Redesigning a minibinder against Helicobacter molybdopterin-guanine dinucleotide biosynthesis protein B

The starting design is a 76-residue minibinder with three helices and a proline-rich loop between the second and third. It lies against a surface formed mostly by loops on its target, molybdopterin-guanine dinucleotide biosynthesis protein B from Helicobacter.

Starting design: QKASPEVIAQLQALTEAIRNSKTLEELNALIDAFAKLLFDNGLYPKSIPPSIAPEIDRKEVEEKAKQAEQIVKDLQ

Target: MVRIVAFGGVSNSGKTTLIEKLILLLSDKYDILAIKHDSKNKAVFDTYGKDSEKFFRAGADVVISSNEKSAIFLHNKQELQKICLDFAFKDYIFIEGYKDIVIPRICVARGKIFYEEIKNSHAIAIDDMDLSWQKNSFCGEILNLNEVMMIFKWIEKNAKTPKELGWI

On the binder's second helix, D32, K36 and F39 gather around target Y115. In the binder's loop, S47 pairs its backbone with that of target C139, while P49, P50 and I52 surround target H122. Q67 and I71, on the binder's third helix, also rest against target C139. All structures and outcomes here are computed, not measured, with each effect judged by comparing predicted interfaces.

1. Q: What do the binder loop replacements Y44M and P50T do? A: The modelled interaction gets much weaker, so the starting design stays. Binder Y44 had leaned on target I113 and hydrogen-bonded to its backbone, while P50 nestled among target V102, N120 and H122. The variant cannot be placed reliably. Losing a rigid proline may loosen the loop, but this round does not separate the two changes.

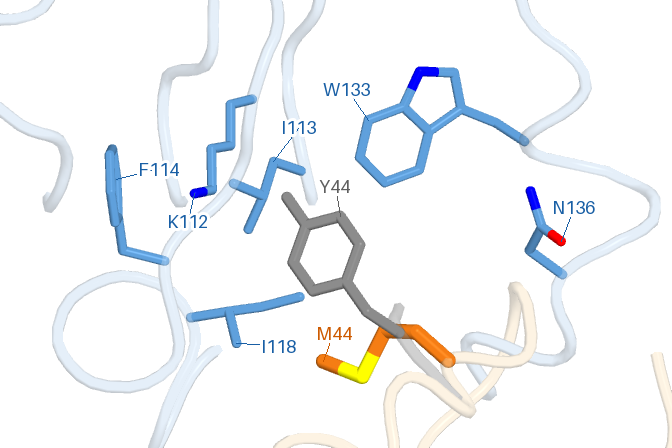
Y44M laid onto the earlier pose, with the old side chain gray, the new one orange and target residues, including I113 and W133, blue. Each close-up shows one of several predicted models, with close polar atoms joined by dashes; the text goes by what most predictions agree on, which may be fewer bonds.

2. Q: What happens with I52L in the loop and I71L in the third helix? A: The variant scores about level with the starting design and is not kept. Binder L52 retains target I103, P104 and H122 and adds V102 and K160, while binder L71 still meets target C139. Binder Y44 stops packing against target I113. Leucine and isoleucine are similarly sized hydrocarbons, which probably explains the tolerance.

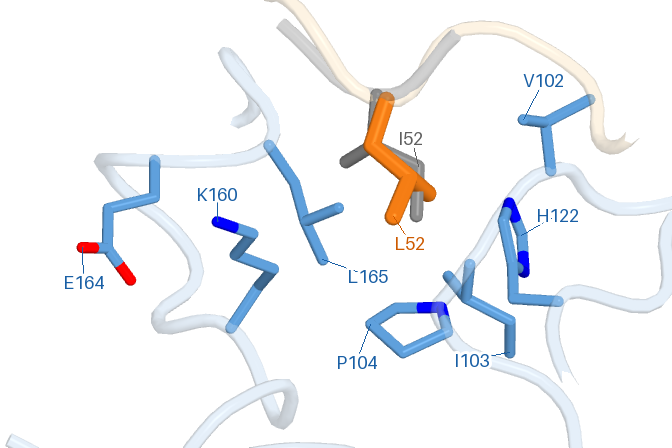
I52L among target V102, I103, P104, H122 and K160.

3. Q: How does the loop take Y44E with S51Y? A: This pair is predicted to bind more weakly and is dropped. Glutamate puts a charge where a ring met target I113, and tyrosine adds bulk where serine only grazed target V102. Either could be unwelcome, but no dependable pose emerges to show the new contacts.

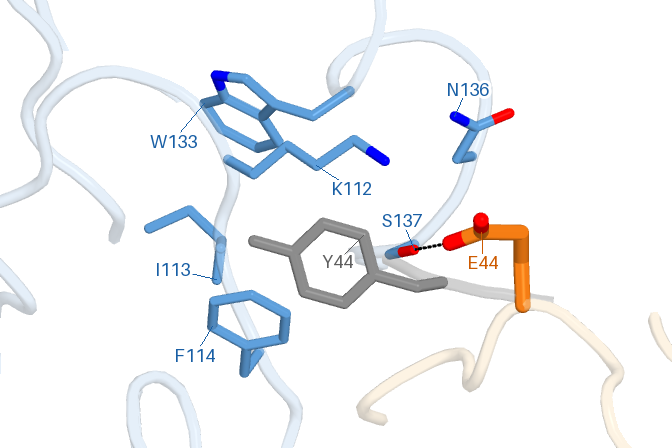
Y44E near target K112, I113, W133 and S137.

4. Q: What comes of L24R in the second helix and K46Y in the loop? A: The variant scores above the starting design and becomes the best design so far. Binder R24 brushes target L165, where leucine had no lasting contact, and Y46 only skims target S137, against which lysine had packed. Binder A35 gains target Y115 and binder P54 gains target G166, while Y44 and I52 lose their packing on target I113 and I103, respectively. The benefit may lie in this resettling, and neither replacement can claim it alone.

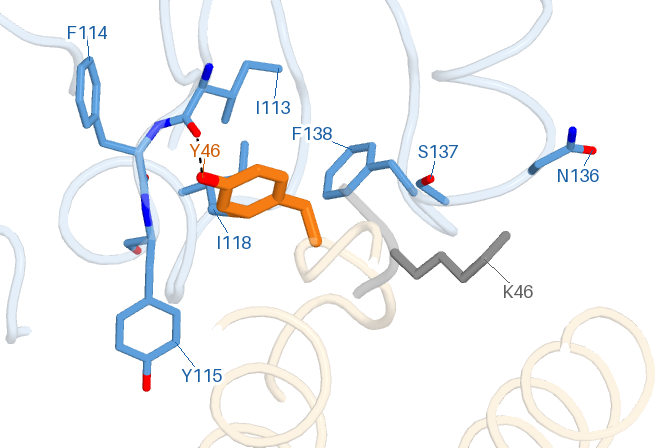
K46Y with target I118, S137 and F138.

5. Q: What if K36W in the second helix is paired with Q67M in the third? A: Predicted binding is far weaker than for the round 4 design, which stays. Binder K36 had lain against target Y115, and Q67 against target C139. Both polar side chains become hydrophobic, and no trustworthy pose results. Tryptophan may be too bulky beside the target tyrosine, though methionine could also be responsible.

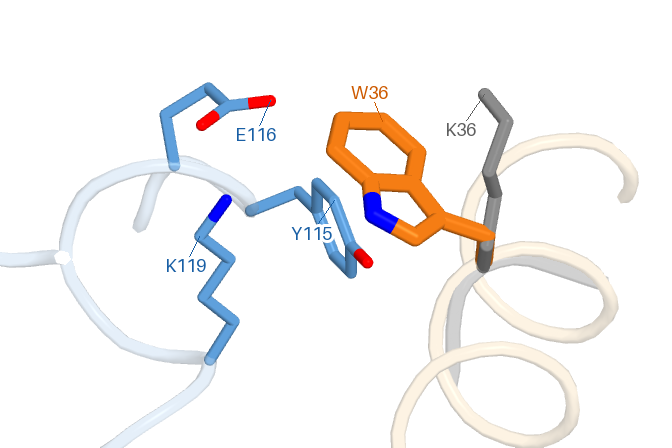
K36W laid onto the earlier pose, beside target Y115, E116 and K119.

6. Q: How do F39Y, I52L, P54Y and I71Y fare together? A: They score far below the best design so far and are discarded. Binder F39 had touched target Y115, I52 target P104 and H122, P54 target G166, and I71 target C139. The new arrangement is uncertain. Since I52L was tolerated in round 2, suspicion falls on the tyrosines, which bring bulk and hydroxyl groups to nonpolar positions.

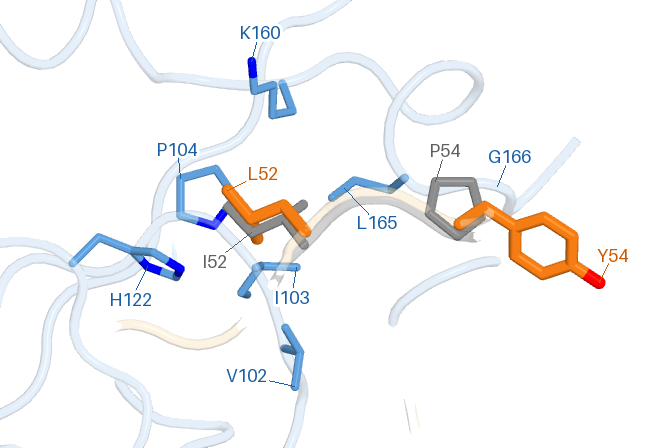
I52L and P54Y near target P104, H122, L165 and G166.

7. Q: What is the effect of I48R, P49S and I52V in the loop, plus Q67R? A: The modelled interaction weakens sharply, and none is kept. Binder I48, P49 and Q67 had all met target C139, with P49 also reaching target H122 and G140, and I52 target P104 and H122. The variant finds no convincing placement. Two positive charges near one cysteine, along with a more flexible loop, plausibly spoil this patch.

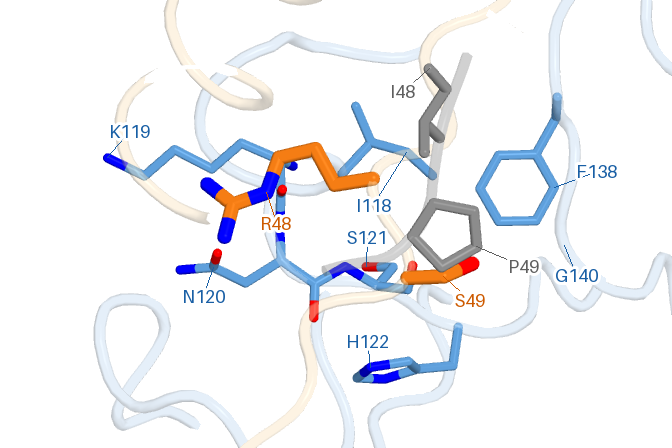
I48R and P49S laid onto the earlier pose, near target H122, F138 and G140.

8. Q: What about Q12R in the first helix and E25K in the second? A: The variant scores below the round 4 design and is set aside. Neither position holds a steady contact with the target before or after. The binder becomes more positively charged, but the contacts do not explain the decline.

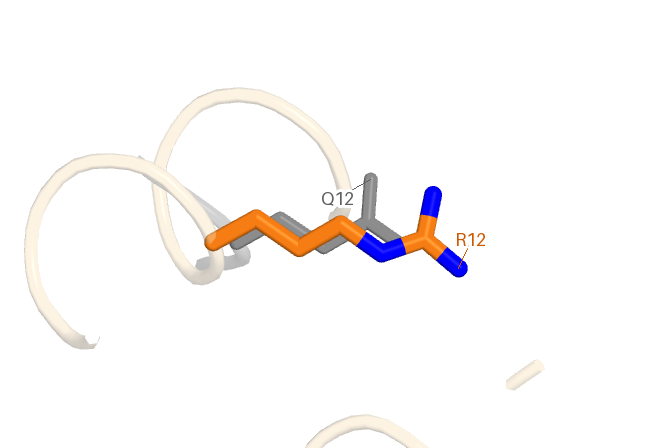
Q12R, with no target residue close enough to be drawn.

9. Q: And if Q12R comes with D32R in the second helix? A: This pair is predicted to bind more tightly, and both replacements carry forward. Binder R12 remains off the interface. R32 keeps a backbone hydrogen bond to target Y115 but loses the additional one that aspartate made, while binder F39 gains target F114. That new aromatic contact may help, though it is unclear which replacement produces it.

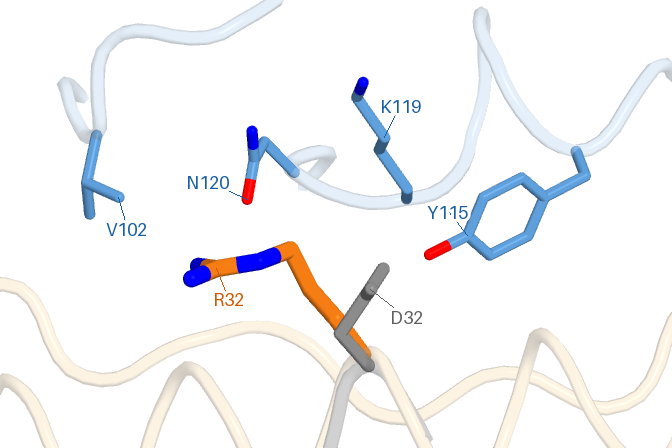
D32R beside target Y115, K119 and N120.

10. Q: How does the second helix respond to A35N and L37A? A: The modelled interaction gets weaker, leaving the round 9 design in place. Binder A35 had sat against target Y115, whereas N35 only grazes target Y115 and K119. Position 37 has no stable target contact either way. Binder R32 loses its bond to target Y115, and F39 and S47 lose target F114 and I118, respectively. These scattered losses suggest a shifted helix, which either change could cause.

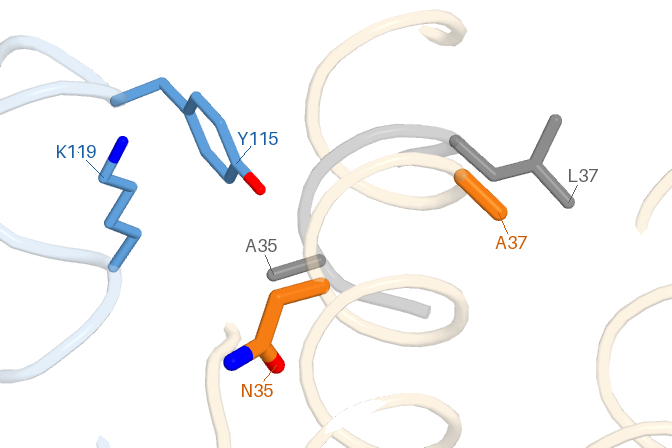
A35N and L37A, with target Y115 and K119.

11. Q: What follows from R32S with the loop replacements Y44Q, I48Y and P50S? A: The result scores far below the best design so far and is dropped. Binder R32 had bonded through its backbone to target Y115, Y44 brushed target K112, I48 met target C139, and P50 both touched and bonded to target H122. No reliable pose remains. As in round 1, losing P50 is a plausible cause, but position 44 changes both times too.

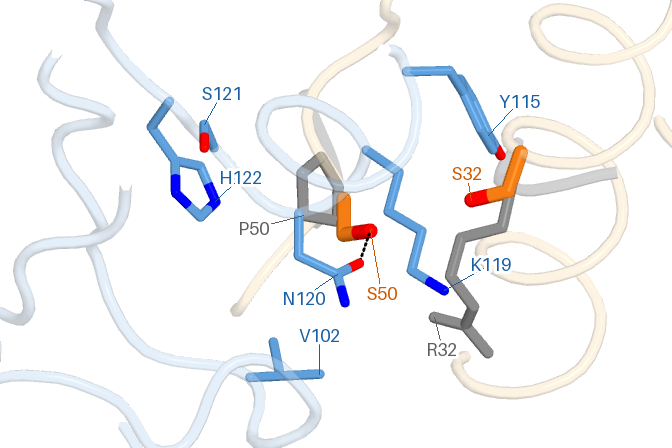
P50S and R32S near target V102, Y115, N120 and H122.

12. Q: What do T15V, R32D, A35N and Y44L do as a set? A: The modelled interaction gets much stronger, and all four enter the best design so far. Restored binder D32 keeps the backbone bond to target Y115 and adds a side-chain hydrogen bond and packing there. N35 rests on the same target ring, as alanine did, so A35N is acceptable in this setting. Binder L44 settles against target S137, where tyrosine had only brushed target K112, and position 15 stays out of contact. Binder F39 trades target I118 for I113. Binder P45 and Y46 leave target S137, and Y46 gains target I118 and K119. The smaller leucine may let the loop reseat, although no single replacement is isolated.

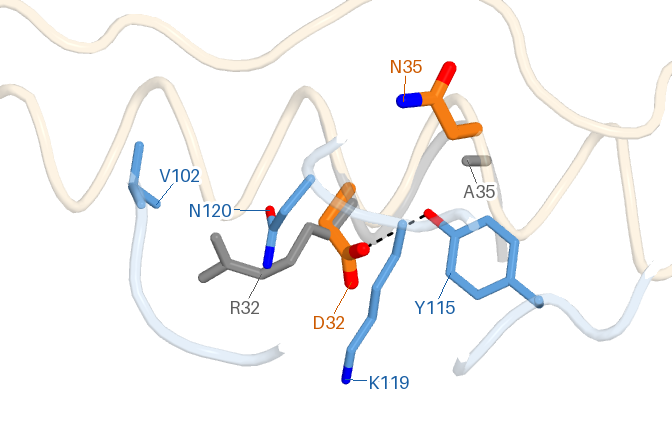
R32D and A35N around target Y115, with K119 and N120.

13. Q: What happens with I52S and I71S? A: The variant is predicted to bind far more weakly than the round 12 design, which stays. Binder I52 had covered target P104 and H122, while I71 lightly touched target S137 and C139. With serines, the pose is unresolved. Leucines were tolerated at these same positions, so at least one probably needs hydrophobic bulk, whether for the interface or for the binder's own fold.

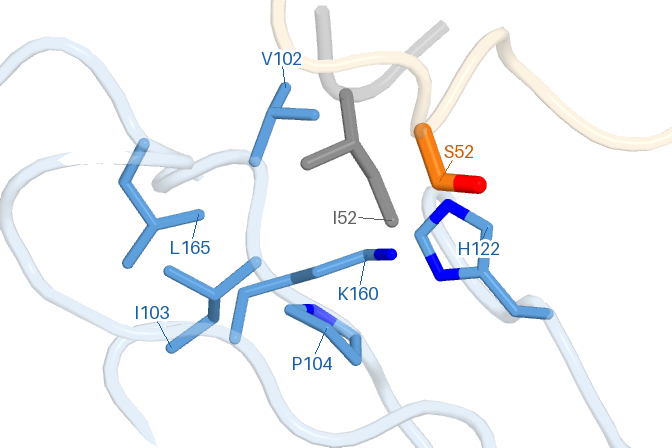
I52S laid onto the earlier pose, near target I103, P104 and H122.

14. Q: How do the loop replacements I48F and S51L turn out? A: They score far below the best design so far and are not kept. Binder F48 presses on target C139, which isoleucine only skimmed, and L51 grazes target V102 as serine did. However, binder Y46 loses target K119 and binder P49 loses target F138. The added bulk may push neighbouring loop residues out of place.

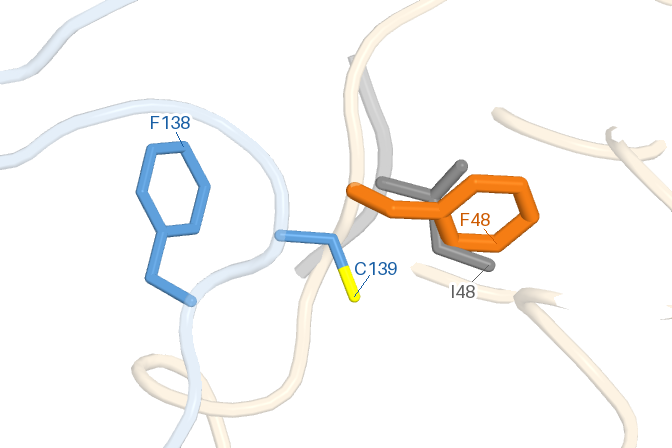
I48F beside target F138 and C139.

15. Q: What results from K36Q, L37V, S47I and K66A? A: Predicted binding falls steeply, and the set is rejected. Binder Q36 still meets target Y115, and positions 37 and 66 remain off the interface. Binder I47 keeps the backbone pairing with target C139 and adds target Y115, I118 and F138, while Y46 regains target S137. Yet binder D32 loses its backbone bond and packing with target Y115, and F39 loses target I113. A larger residue at 47 may wedge the second helix away.

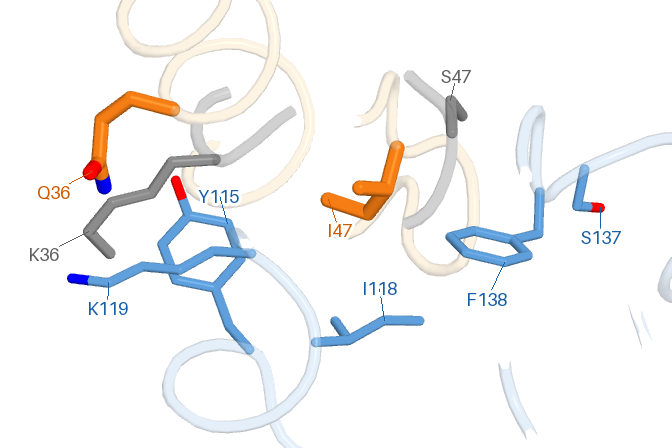
S47I and K36Q near target Y115, I118 and F138.

16. Q: What does F39A in the second helix do alongside S47L? A: The modelled interaction becomes much weaker, so neither is retained. Binder F39 had spanned target I113, F114 and Y115, of which alanine reaches only Y115. Binder L47 preserves the backbone pairing and adds target I118 and F138. Binder L44 moves from target S137 to I113 and Y115, and P45 gains a backbone bond with target F138, but D32 and Y46 lose packing on target Y115 and I118, respectively. The new contacts apparently cannot offset the missing ring, crowding at 47, or both.

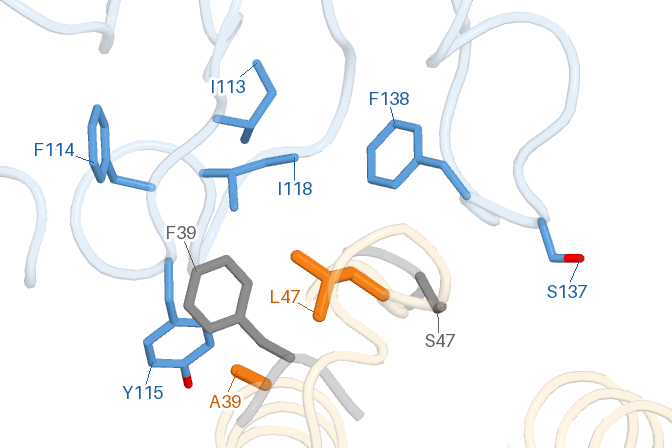
S47L and F39A with target I113, F114, Y115, I118 and F138.

17. Q: How about N28V in the second helix with Y46L in the loop? A: This variant scores far below the round 12 design and is discarded. Binder N28 had merely brushed target V102. Binder Y46 had fitted among target I118, K119, S121 and F138, hydrogen-bonding to the backbone of target N120 and S121. The variant has no credible pose. Leucine lacks both ring and hydroxyl, making Y46L the likelier cause.

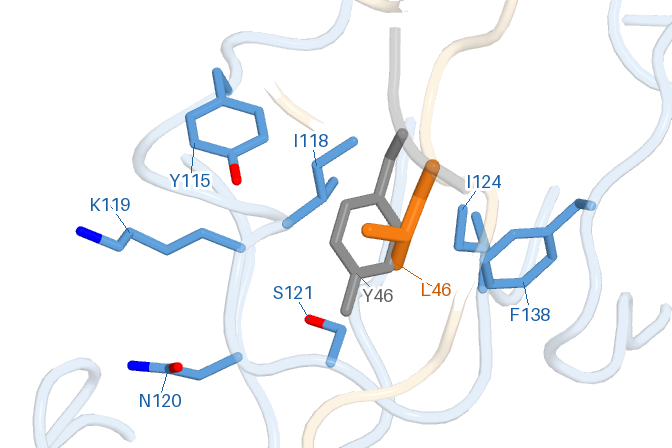
Y46L among target I118, K119, N120, S121 and F138.

18. Q: What is the effect of R24L, L37A, Y46W and A53L? A: The variant is predicted to bind more weakly and is not adopted. Binder positions 24, 37 and 53 have no persistent target contact before or after. W46 reaches further, to target H122, I124, W133 and G140, and keeps the bond to target S121, but loses target K119 and the bond to N120. Binder K36 gains a backbone bond to target Y115 and I52 gains target I103 and K160, while P54 loses target G166. Tryptophan may match the polar backbone less well than tyrosine, although L37A, also present in round 10, could contribute.

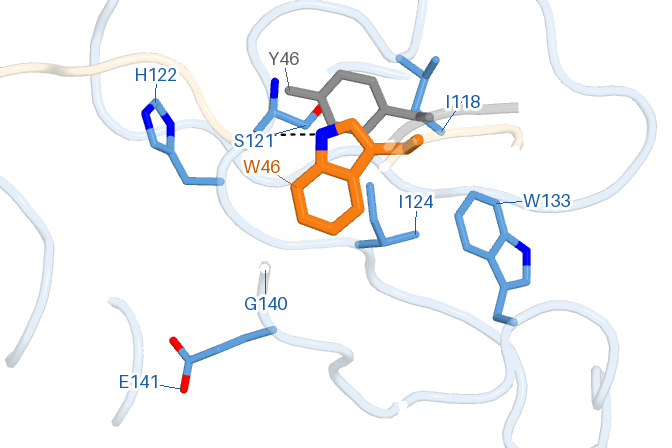
Y46W among target I118, S121, H122, I124 and W133.

The overall best is the round 12 design, which scores far above the start. It carries Q12R, T15V, L24R, A35N, Y44L and K46Y, with position 32 back to aspartate.

Final design: QKASPEVIAQLRALVEAIRNSKTREELNALIDAFNKLLFDNGLLPYSIPPSIAPEIDRKEVEEKAKQAEQIVKDLQ

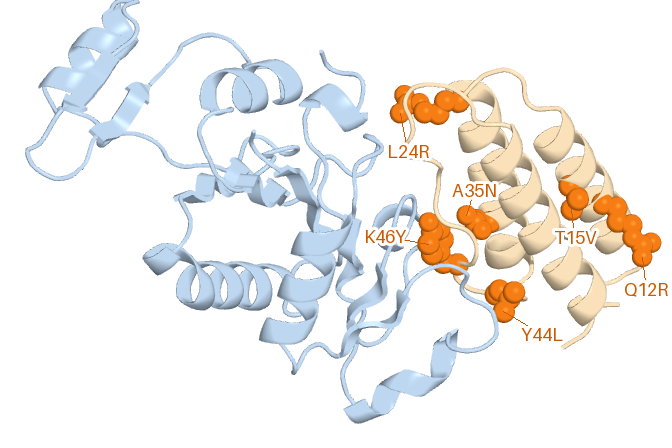
The whole final complex, with the target pale blue, the binder pale orange and side chains that differ from the start as orange spheres.

The predictions favor a binder that surrounds target Y115 with one helix and lays a well-shaped loop beside it. On the binder's helix, that means a hydrogen-bonding aspartate at 32, N35 and K36 against the target ring, and phenylalanine at 39 spanning target I113 to Y115. In the loop, they favor tyrosine at 46, whose ring packs between target I118 and F138 while its hydroxyl can bond to the target backbone. They also favor a small serine at 47 pairing with the backbone of target C139, prolines at 49 and 50 around target H122, and isoleucine or leucine at 52. Binder L44 and Q67 complete the best combination, against target S137 and C139.

The predictions disfavor designs that enlarge binder positions 47, 48 or 51, replace the loop prolines, remove the rings at 39 or 46, or put serines at 52 and 71. Because the replacements came in groups, these preferences are inferences. Extra contacts alone do not make the modelled interaction stronger, especially when they come at the expense of those made by binder D32, F39 and Y46.